A minibinder against 6-carboxy-5,6,7,8-tetrahydropterin synthase

The target was 6-carboxy-5,6,7,8-tetrahydropterin synthase, with this sequence: MEEVKIKEFVSLTKTYRFSAGHRLYIKELSEEENFRIFDTCSNPNGHGHDYYVHVKVAGDIDPESGMILNLQELDETVNIVIDELDHRRLDIEVPYFEVNQPTGENIAKYMWERIKPDLGDKLIHLKLSETSNSYFEYYEEDNYPYER

The starting design was an 84-residue minibinder: MEVEVEQEGNSLIIRITKNKGKQVIRISNIPYTSEFQLTKGDVTADVSIKPKEDSDDPNLRDVNVKAKDSDGKEITIKETARRQ

In silico complex, binder last:
């Protein structure tokens, strides 16, 4: 006899914050060429942003816990990555950003790639907001259809 | 393997499709310049956004995406985007 399962597929978003500094420059180029490309963002002293990270998870509700996942474990997974970035000069103190420009798109990608292994298919969307009124979304469409 | 570049208002959207799934990045404001890499499974895509070559319009950007998979297949997409 086949088991009939009634599942609720739900999502939730948690918001995290960190502050970090960065310098945008290409090591192989002169200071003049870097300034033409990155403007003041190439300043050797760097500059900082307050980042907001919105992590969206989704899945079936576990009938025993009543939850998609353990929220404390979600926070622990995400905060490991937050702690690597928070109050850091990214281009100097974070090895990934020694070879990848610490732009919003690369920060969003980095965070996604760091938390995806632990969260698996439950991680469906990540949005990184800078204080400069810019945001970067990184996601997989076929986990959740998002029509525009 | 497919690569899509789309502009919606001042947002730039890049999609890499491999098999059933798509990896997407959305950038809310087309940047003056940017370089980054996207991955989806065995696909690696290098993205560059630069002022449009040979253009007097300061708002135009060349968006180049060069994607490769582990089978050695390559796709190059070149699109123009407009900052607003």
């Amino acid at each position: 006899m086949e088991e009939v399962k009634i599942k609720e597929f739900v999502s939730l978003t948690k918001t995290y914050r960190f502050s970090a500094g960065h310098r945008l420059y290409i090591k192989e180029l002169s200071e003049e060429e870097n300034f033409r490309i990155f403007d003041t963002c190439s300043n050797p002293n760097g500059h900082g942003h307050d980042y907001y990270v919105h992590v969206k998870v989704a899945g079936d509700i576990d009938p025993e816990s009543g939850m998609i996942l353990n929220l404390q474990e979600l926070d622990e997974t995400v905060n490991i990555v937050i702690d690597e970035l928070d109050h850091r000069r990214l281009d100097i103190e974070v090895p990934y950003f020694e070879v990848n420009q610490p732009t919003g798109e690369n920060i969003a990608k980095y965070m996604w790639e760091r938390i995806k292994p632990d969260l698996g298919d439950k991680l469906i969307h990540l949005k990184l907001s800078e204080t400069s009124n810019s945001y970067f979304e990184y996601y997989e469409e076929d986990n959740y259809p998002y029509e525009r | 393997m497919e690569v899509e570049v789309e502009q919606e208002g001042n947002s730039l959207i890049i999609r890499i499709t491999k098999n059933k799934g798509k990896q997407v990045i959305r950038i809310s404001n087309i940047p003056y310049t940017s370089e980054f890499q996207l991955t989806k499974g065995d696909v690696t895509a290098d993205v560059s956004i630069k002022p449009k070559e040979d253009s007097d319009d300061p708002n135009l950007r060349d968006v180049n995406v060069k994607a490769k998979d582990s089978d050695g297949k390559e796709i190059t997409i070149k699109e123009t985007a407009r900052r607003q």

The site centered on the target strand running from S134 to E140. The binder's third strand paired with it through backbone hydrogen bonds, laying Q23, I25 and I27 against the target's Y138 and F136. Binder R15 and K22 formed salt bridges with target E141, as did binder R26 with target E137. The binder's fourth strand met the target helix bearing E105, K109 and E113, and the preceding loop reached target I37 and F38.

Every structure and binding outcome here came from computational prediction rather than measurement. Each variant was built on the best design so far, called the baseline, and compared with it.

R26V likely made a far poorer binder than the baseline. The arginine had paired backbones with target E137 and formed a salt bridge to it. With valine, the binder adopted a different pose, in which this position met target M67, I68 and L69. The charge pair may have helped select the original strand alignment. The mutation was dropped.

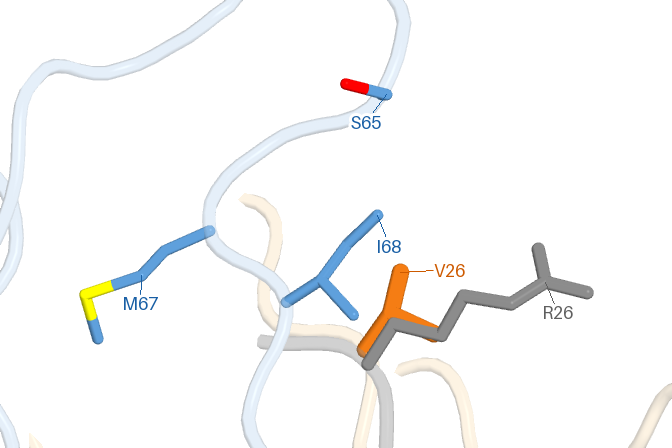
R26V near target S65, M67 and I68, with the old binder laid onto the new pose, the old side chain gray, the new one orange and target residues blue. Here and below, any dashes link polar atoms that lie close in one sampled model; only those that persist from model to model count as bonds in the text.

For K22R/L38W, binding was expected to be much weaker than the baseline's. Binder K22 had held target E141, while L38, on the fourth strand, had rested against target Y138. The variant could not be placed reliably on the target and was discarded. Arginine preserves the charge, so crowding by tryptophan seemed the likelier cause, though neither mutation was tested alone.

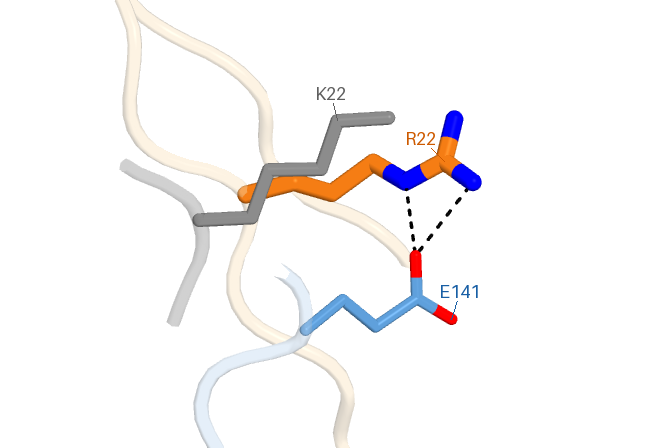
K22R beside target E141.

All told, G21K/E35L was predicted to bind about as well as the baseline. Binder position 21, on the third strand, only grazed target D142 with either residue. On the fourth strand, E35 had brushed target N106, whereas leucine lay against target F38. The new hydrophobic contact brought no evident net gain, and the starting design stayed.

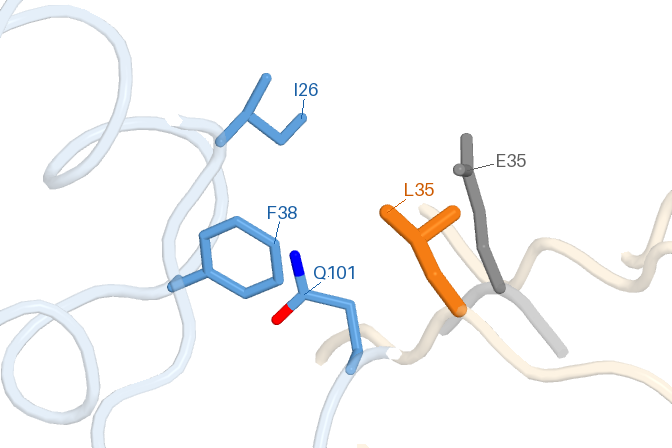
E35L with target I26, F38 and Q101.

When R26Y/S28T was introduced, modelled binding was greatly weakened. These third-strand positions had paired with target E137 and Y135, and no convincing complex remained. Tyrosine removed the positive charge, as valine had, although threonine's extra methyl group could also have interfered. Neither mutation was kept.

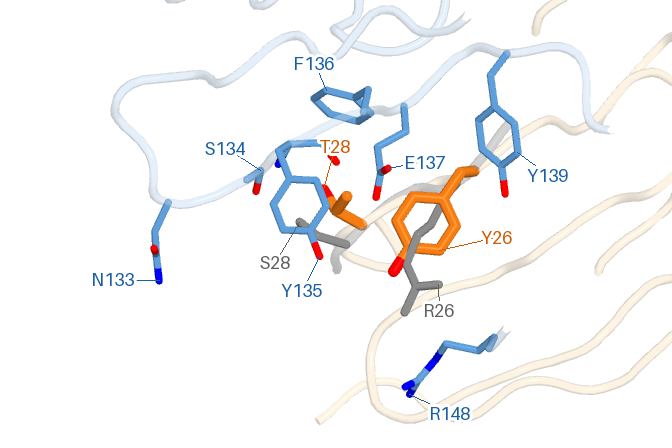
R26Y/S28T laid onto the earlier design's pose, near target Y135, F136 and E137.

I16V/I27R was predicted to be favorable for binding. Binder position 16, on the second strand, had no lasting target contact before or after. At 27, arginine kept isoleucine's contact with target F136 and added a salt bridge to target E105, plausibly because its long chain could cover a ring while its tip reached an acid. The fourth strand also gained contacts with target Q101, T103 and N106, although binder T33 lost its packing with target I37, and binder L38 with target Y138. The pair became the baseline.

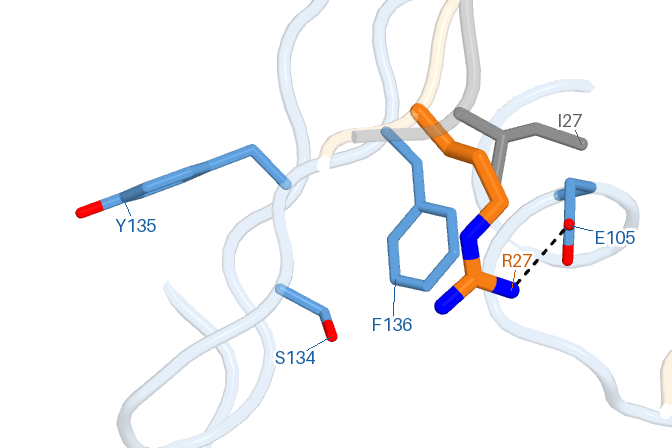
I27R with target E105 and F136.

With V24L/I25R, computed affinity fell sharply. On the third strand, V24 had lain against target Y139 and E141, and I25 against target E105 and Y138. The variant had no dependable pose and was set aside. Both original residues are beta-branched and favor strands, so replacing them may have loosened the pairing.

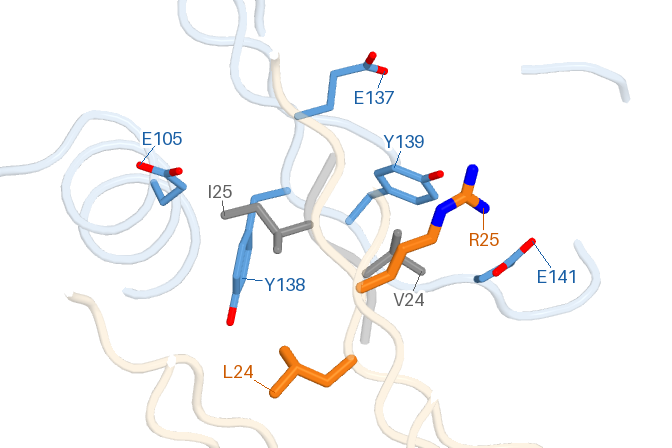
V24L/I25R laid onto the earlier design's pose, near target E105, Y138, Y139 and E141.

I25Y/R26K likely gave a much poorer binder than the baseline. No clear arrangement replaced the contacts of I25 with target Y138 and of R26 with target E137. Tyrosine may have been too bulky, or lysine, despite its charge, may have lacked arginine's reach and hydrogen-bonding geometry. The baseline was unchanged.

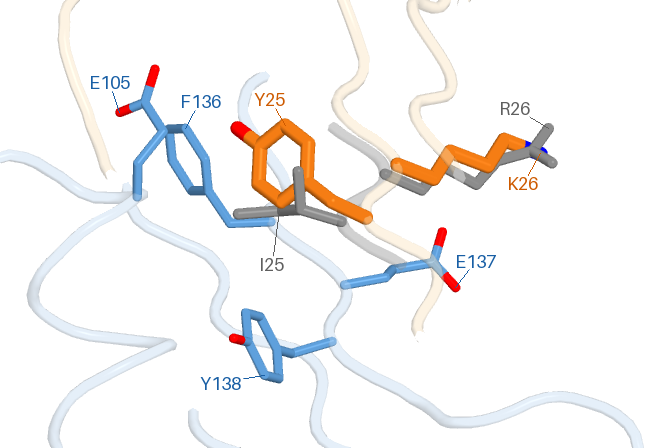
I25Y/R26K with target E105, E137 and Y138.

For T33A, binding was expected to be stronger than the baseline's. In the binder loop, threonine had been touching target F38, and alanine nestled against both I37 and F38 of the target. A small nonpolar side chain apparently suited this hydrophobic patch better than a branched one bearing a hydroxyl. T33A was carried forward.

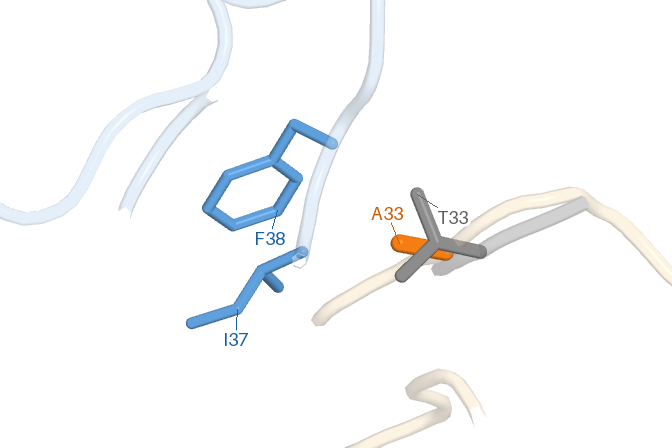
T33A beside target I37 and F38.

Overall, Q7E/R27I was predicted to bind more weakly. Binder position 7, on the first strand, made no persistent target contact either way. The restored isoleucine touched target E105 and F136 but could form no salt bridge, and the fourth strand lost its contacts with target Q101, T103 and N106, while binder L38 regained target Y138. This reversal supported a role for R27, although a second mutation accompanied it both times. The baseline kept its arginine.

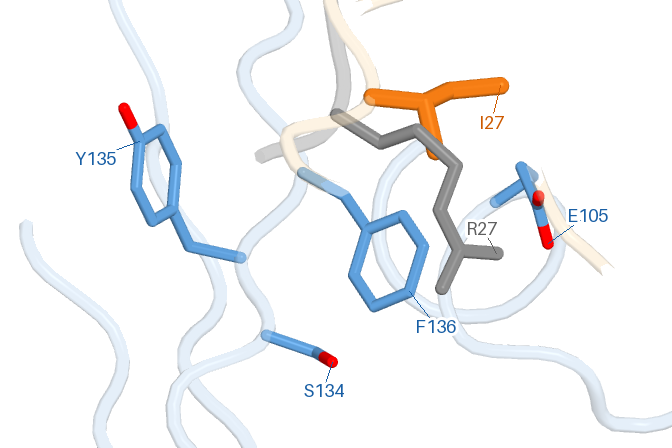
R27I with target E105 and F136.

When K20R/K40G was introduced, predicted binding was severely weakened. Binder K20, in a loop, had only skimmed target D142, but K40, on the fourth strand, had formed salt bridges with target E140 and D142. The variant found no reliable placement and was dropped. Glycine may have cost both charge pairing and strand rigidity, though its effect was not isolated.

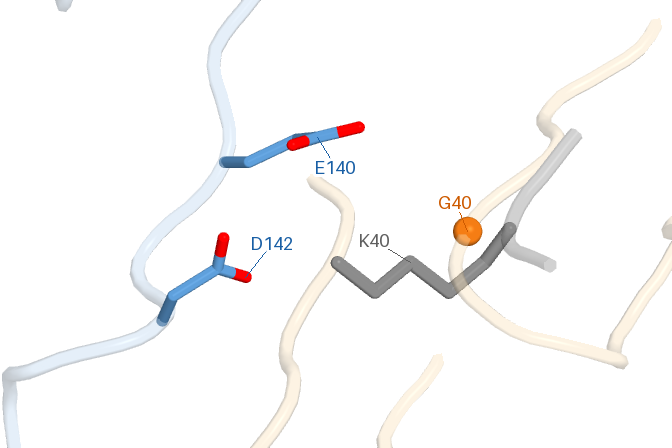
K40G near target E140 and D142.

Y32W was roughly neutral for predicted binding. The loop tyrosine had leaned on target D39. Tryptophan kept that contact, reached target F38 and hydrogen-bonded to the backbone of target I37. The extra contacts did not translate into a gain, and the mutation was not adopted.

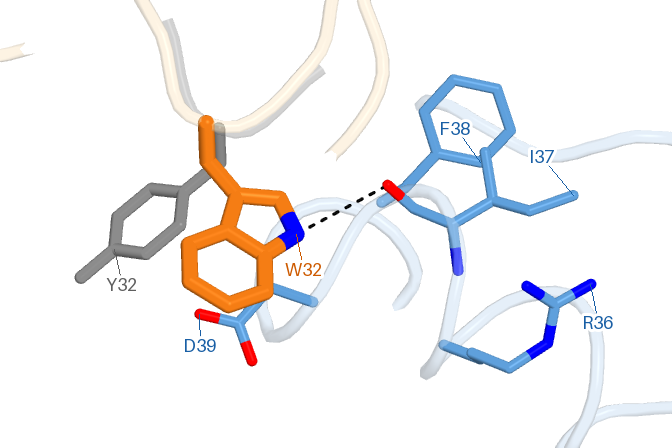
Y32W with target I37, F38 and D39.

With A33G/Q37R, modelled affinity dropped steeply. Glycine traded alanine's packing against target I37 and F38 for a backbone hydrogen bond to I37. At binder position 37, arginine kept the backbone bond to target N106 but lost glutamine's contacts with target K109, perhaps through charge repulsion. Binder T39 also lost its backbone bond to target Y138. New contacts from binder S28, K50 and P51 evidently did not compensate, and the baseline stood.

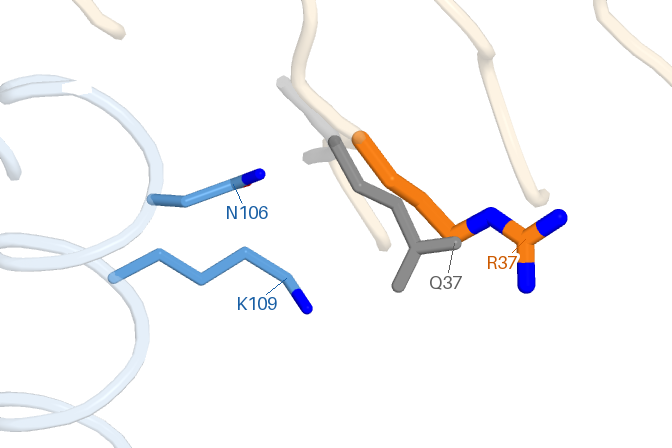
Q37R near target N106 and K109.

Y32K/L38V likely made a better binder than the baseline. In the loop, lysine exchanged tyrosine's packing against target D39 for a hydrogen bond to the backbone of target R36. Valine, like leucine, only grazed target K109 and Y138. Hydrogen bonds to target S134, K109 and E113 were lost elsewhere, so the contacts did not readily explain the gain. Both mutations entered the baseline.

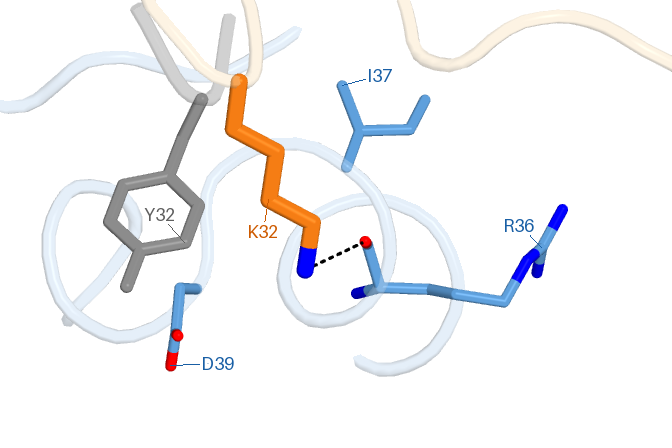
Y32K with target R36, I37 and D39.

On balance, K20Y/K32W was expected to bind much as the baseline did. Binder K20 had no stable contact by then, and tyrosine merely brushed target D142, N143 and P145. Tryptophan swapped the bond to target R36 for packing against target F38 and D39, while binder N29 and K40 lost their links to target N133 and E140. The variant was not kept. The tolerance at position 32 hinted that L38V had contributed to the preceding gain.

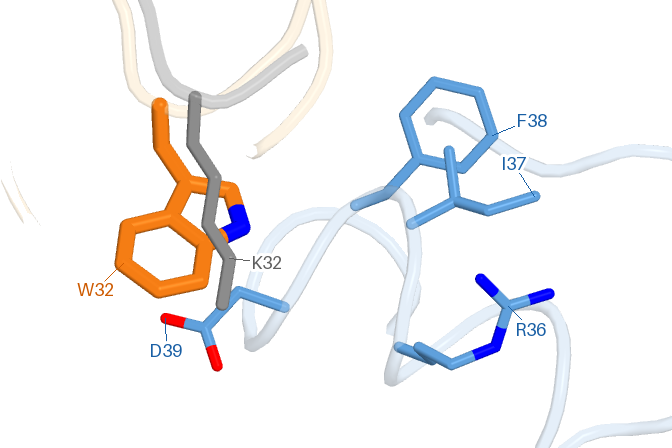
K32W with target R36, F38 and D39.

When E8D/Q23K was introduced, computed binding was greatly weakened. Binder E8 had made no sustained target contact, whereas Q23 had rested on target Y138 and hydrogen-bonded to the backbone of target Y139. No trustworthy pose emerged, and the pair was rejected. Lysine probably could not stand in for glutamine's amide, though an effect of E8D on the fold remained possible.

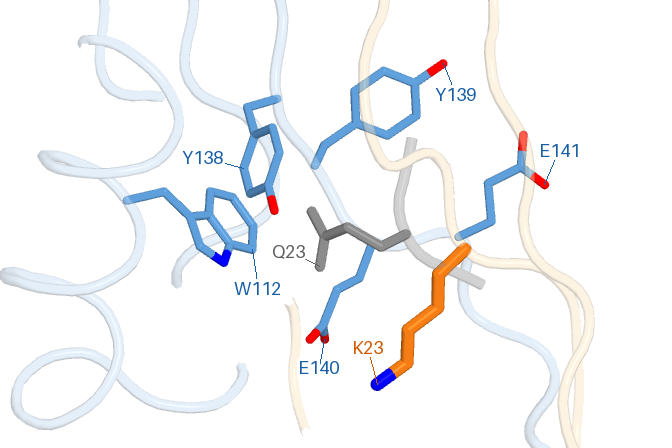
Q23K laid onto the earlier design's pose, near target W112, Y138 and Y139.

V38F was predicted to be strongly unfavorable for binding. The valine had sat just within reach of target K109 and Y138, and with phenylalanine the binder had no well-defined position. As the variant containing L38W had also suggested, there may have been no room here for an aromatic ring. Valine stayed.

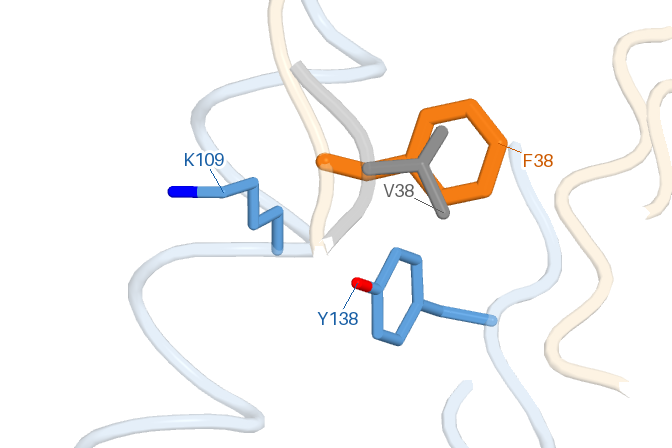
V38F beside target K109 and Y138.

The best design carried I16V/I27R/Y32K/T33A/L38V and was predicted to bind far better than the start, with a confidently modelled interface: MEVEVEQEGNSLIIRVTKNKGKQVIRRSNIPKASEFQVTKGDVTADVSIKPKEDSDDPNLRDVNVKAKDSDGKEITIKETARRQ

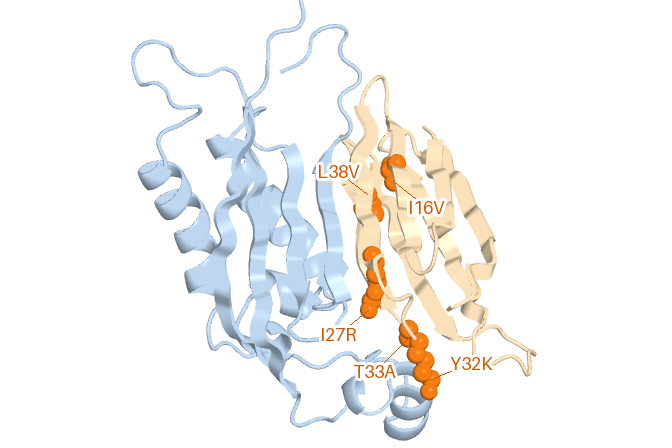
The final complex, with the target pale blue, the binder pale orange and side chains that differ from the start as orange spheres.

The predictions favored a binder whose third strand paired with the target from Y135 to E141, keeping an amide at binder position 23, beta-branched hydrophobic residues at 24 and 25, and serine at 28. They favored positive charges facing the target's acids: binder R15 and K22 at E141, R26 at E137, R27 at E105 and K40 at E140. Alanine at binder position 33 suited the target's I37 and F38 patch, glutamine at 37 suited target K109, and a modest aliphatic residue sufficed at 38, while 32 accepted several side chains. The changes to avoid, several inferred only from paired mutations, were replacing R26, altering positions 23 to 25, adding positive charge at 37, placing glycine at 33 or 40, and putting an aromatic ring at 38.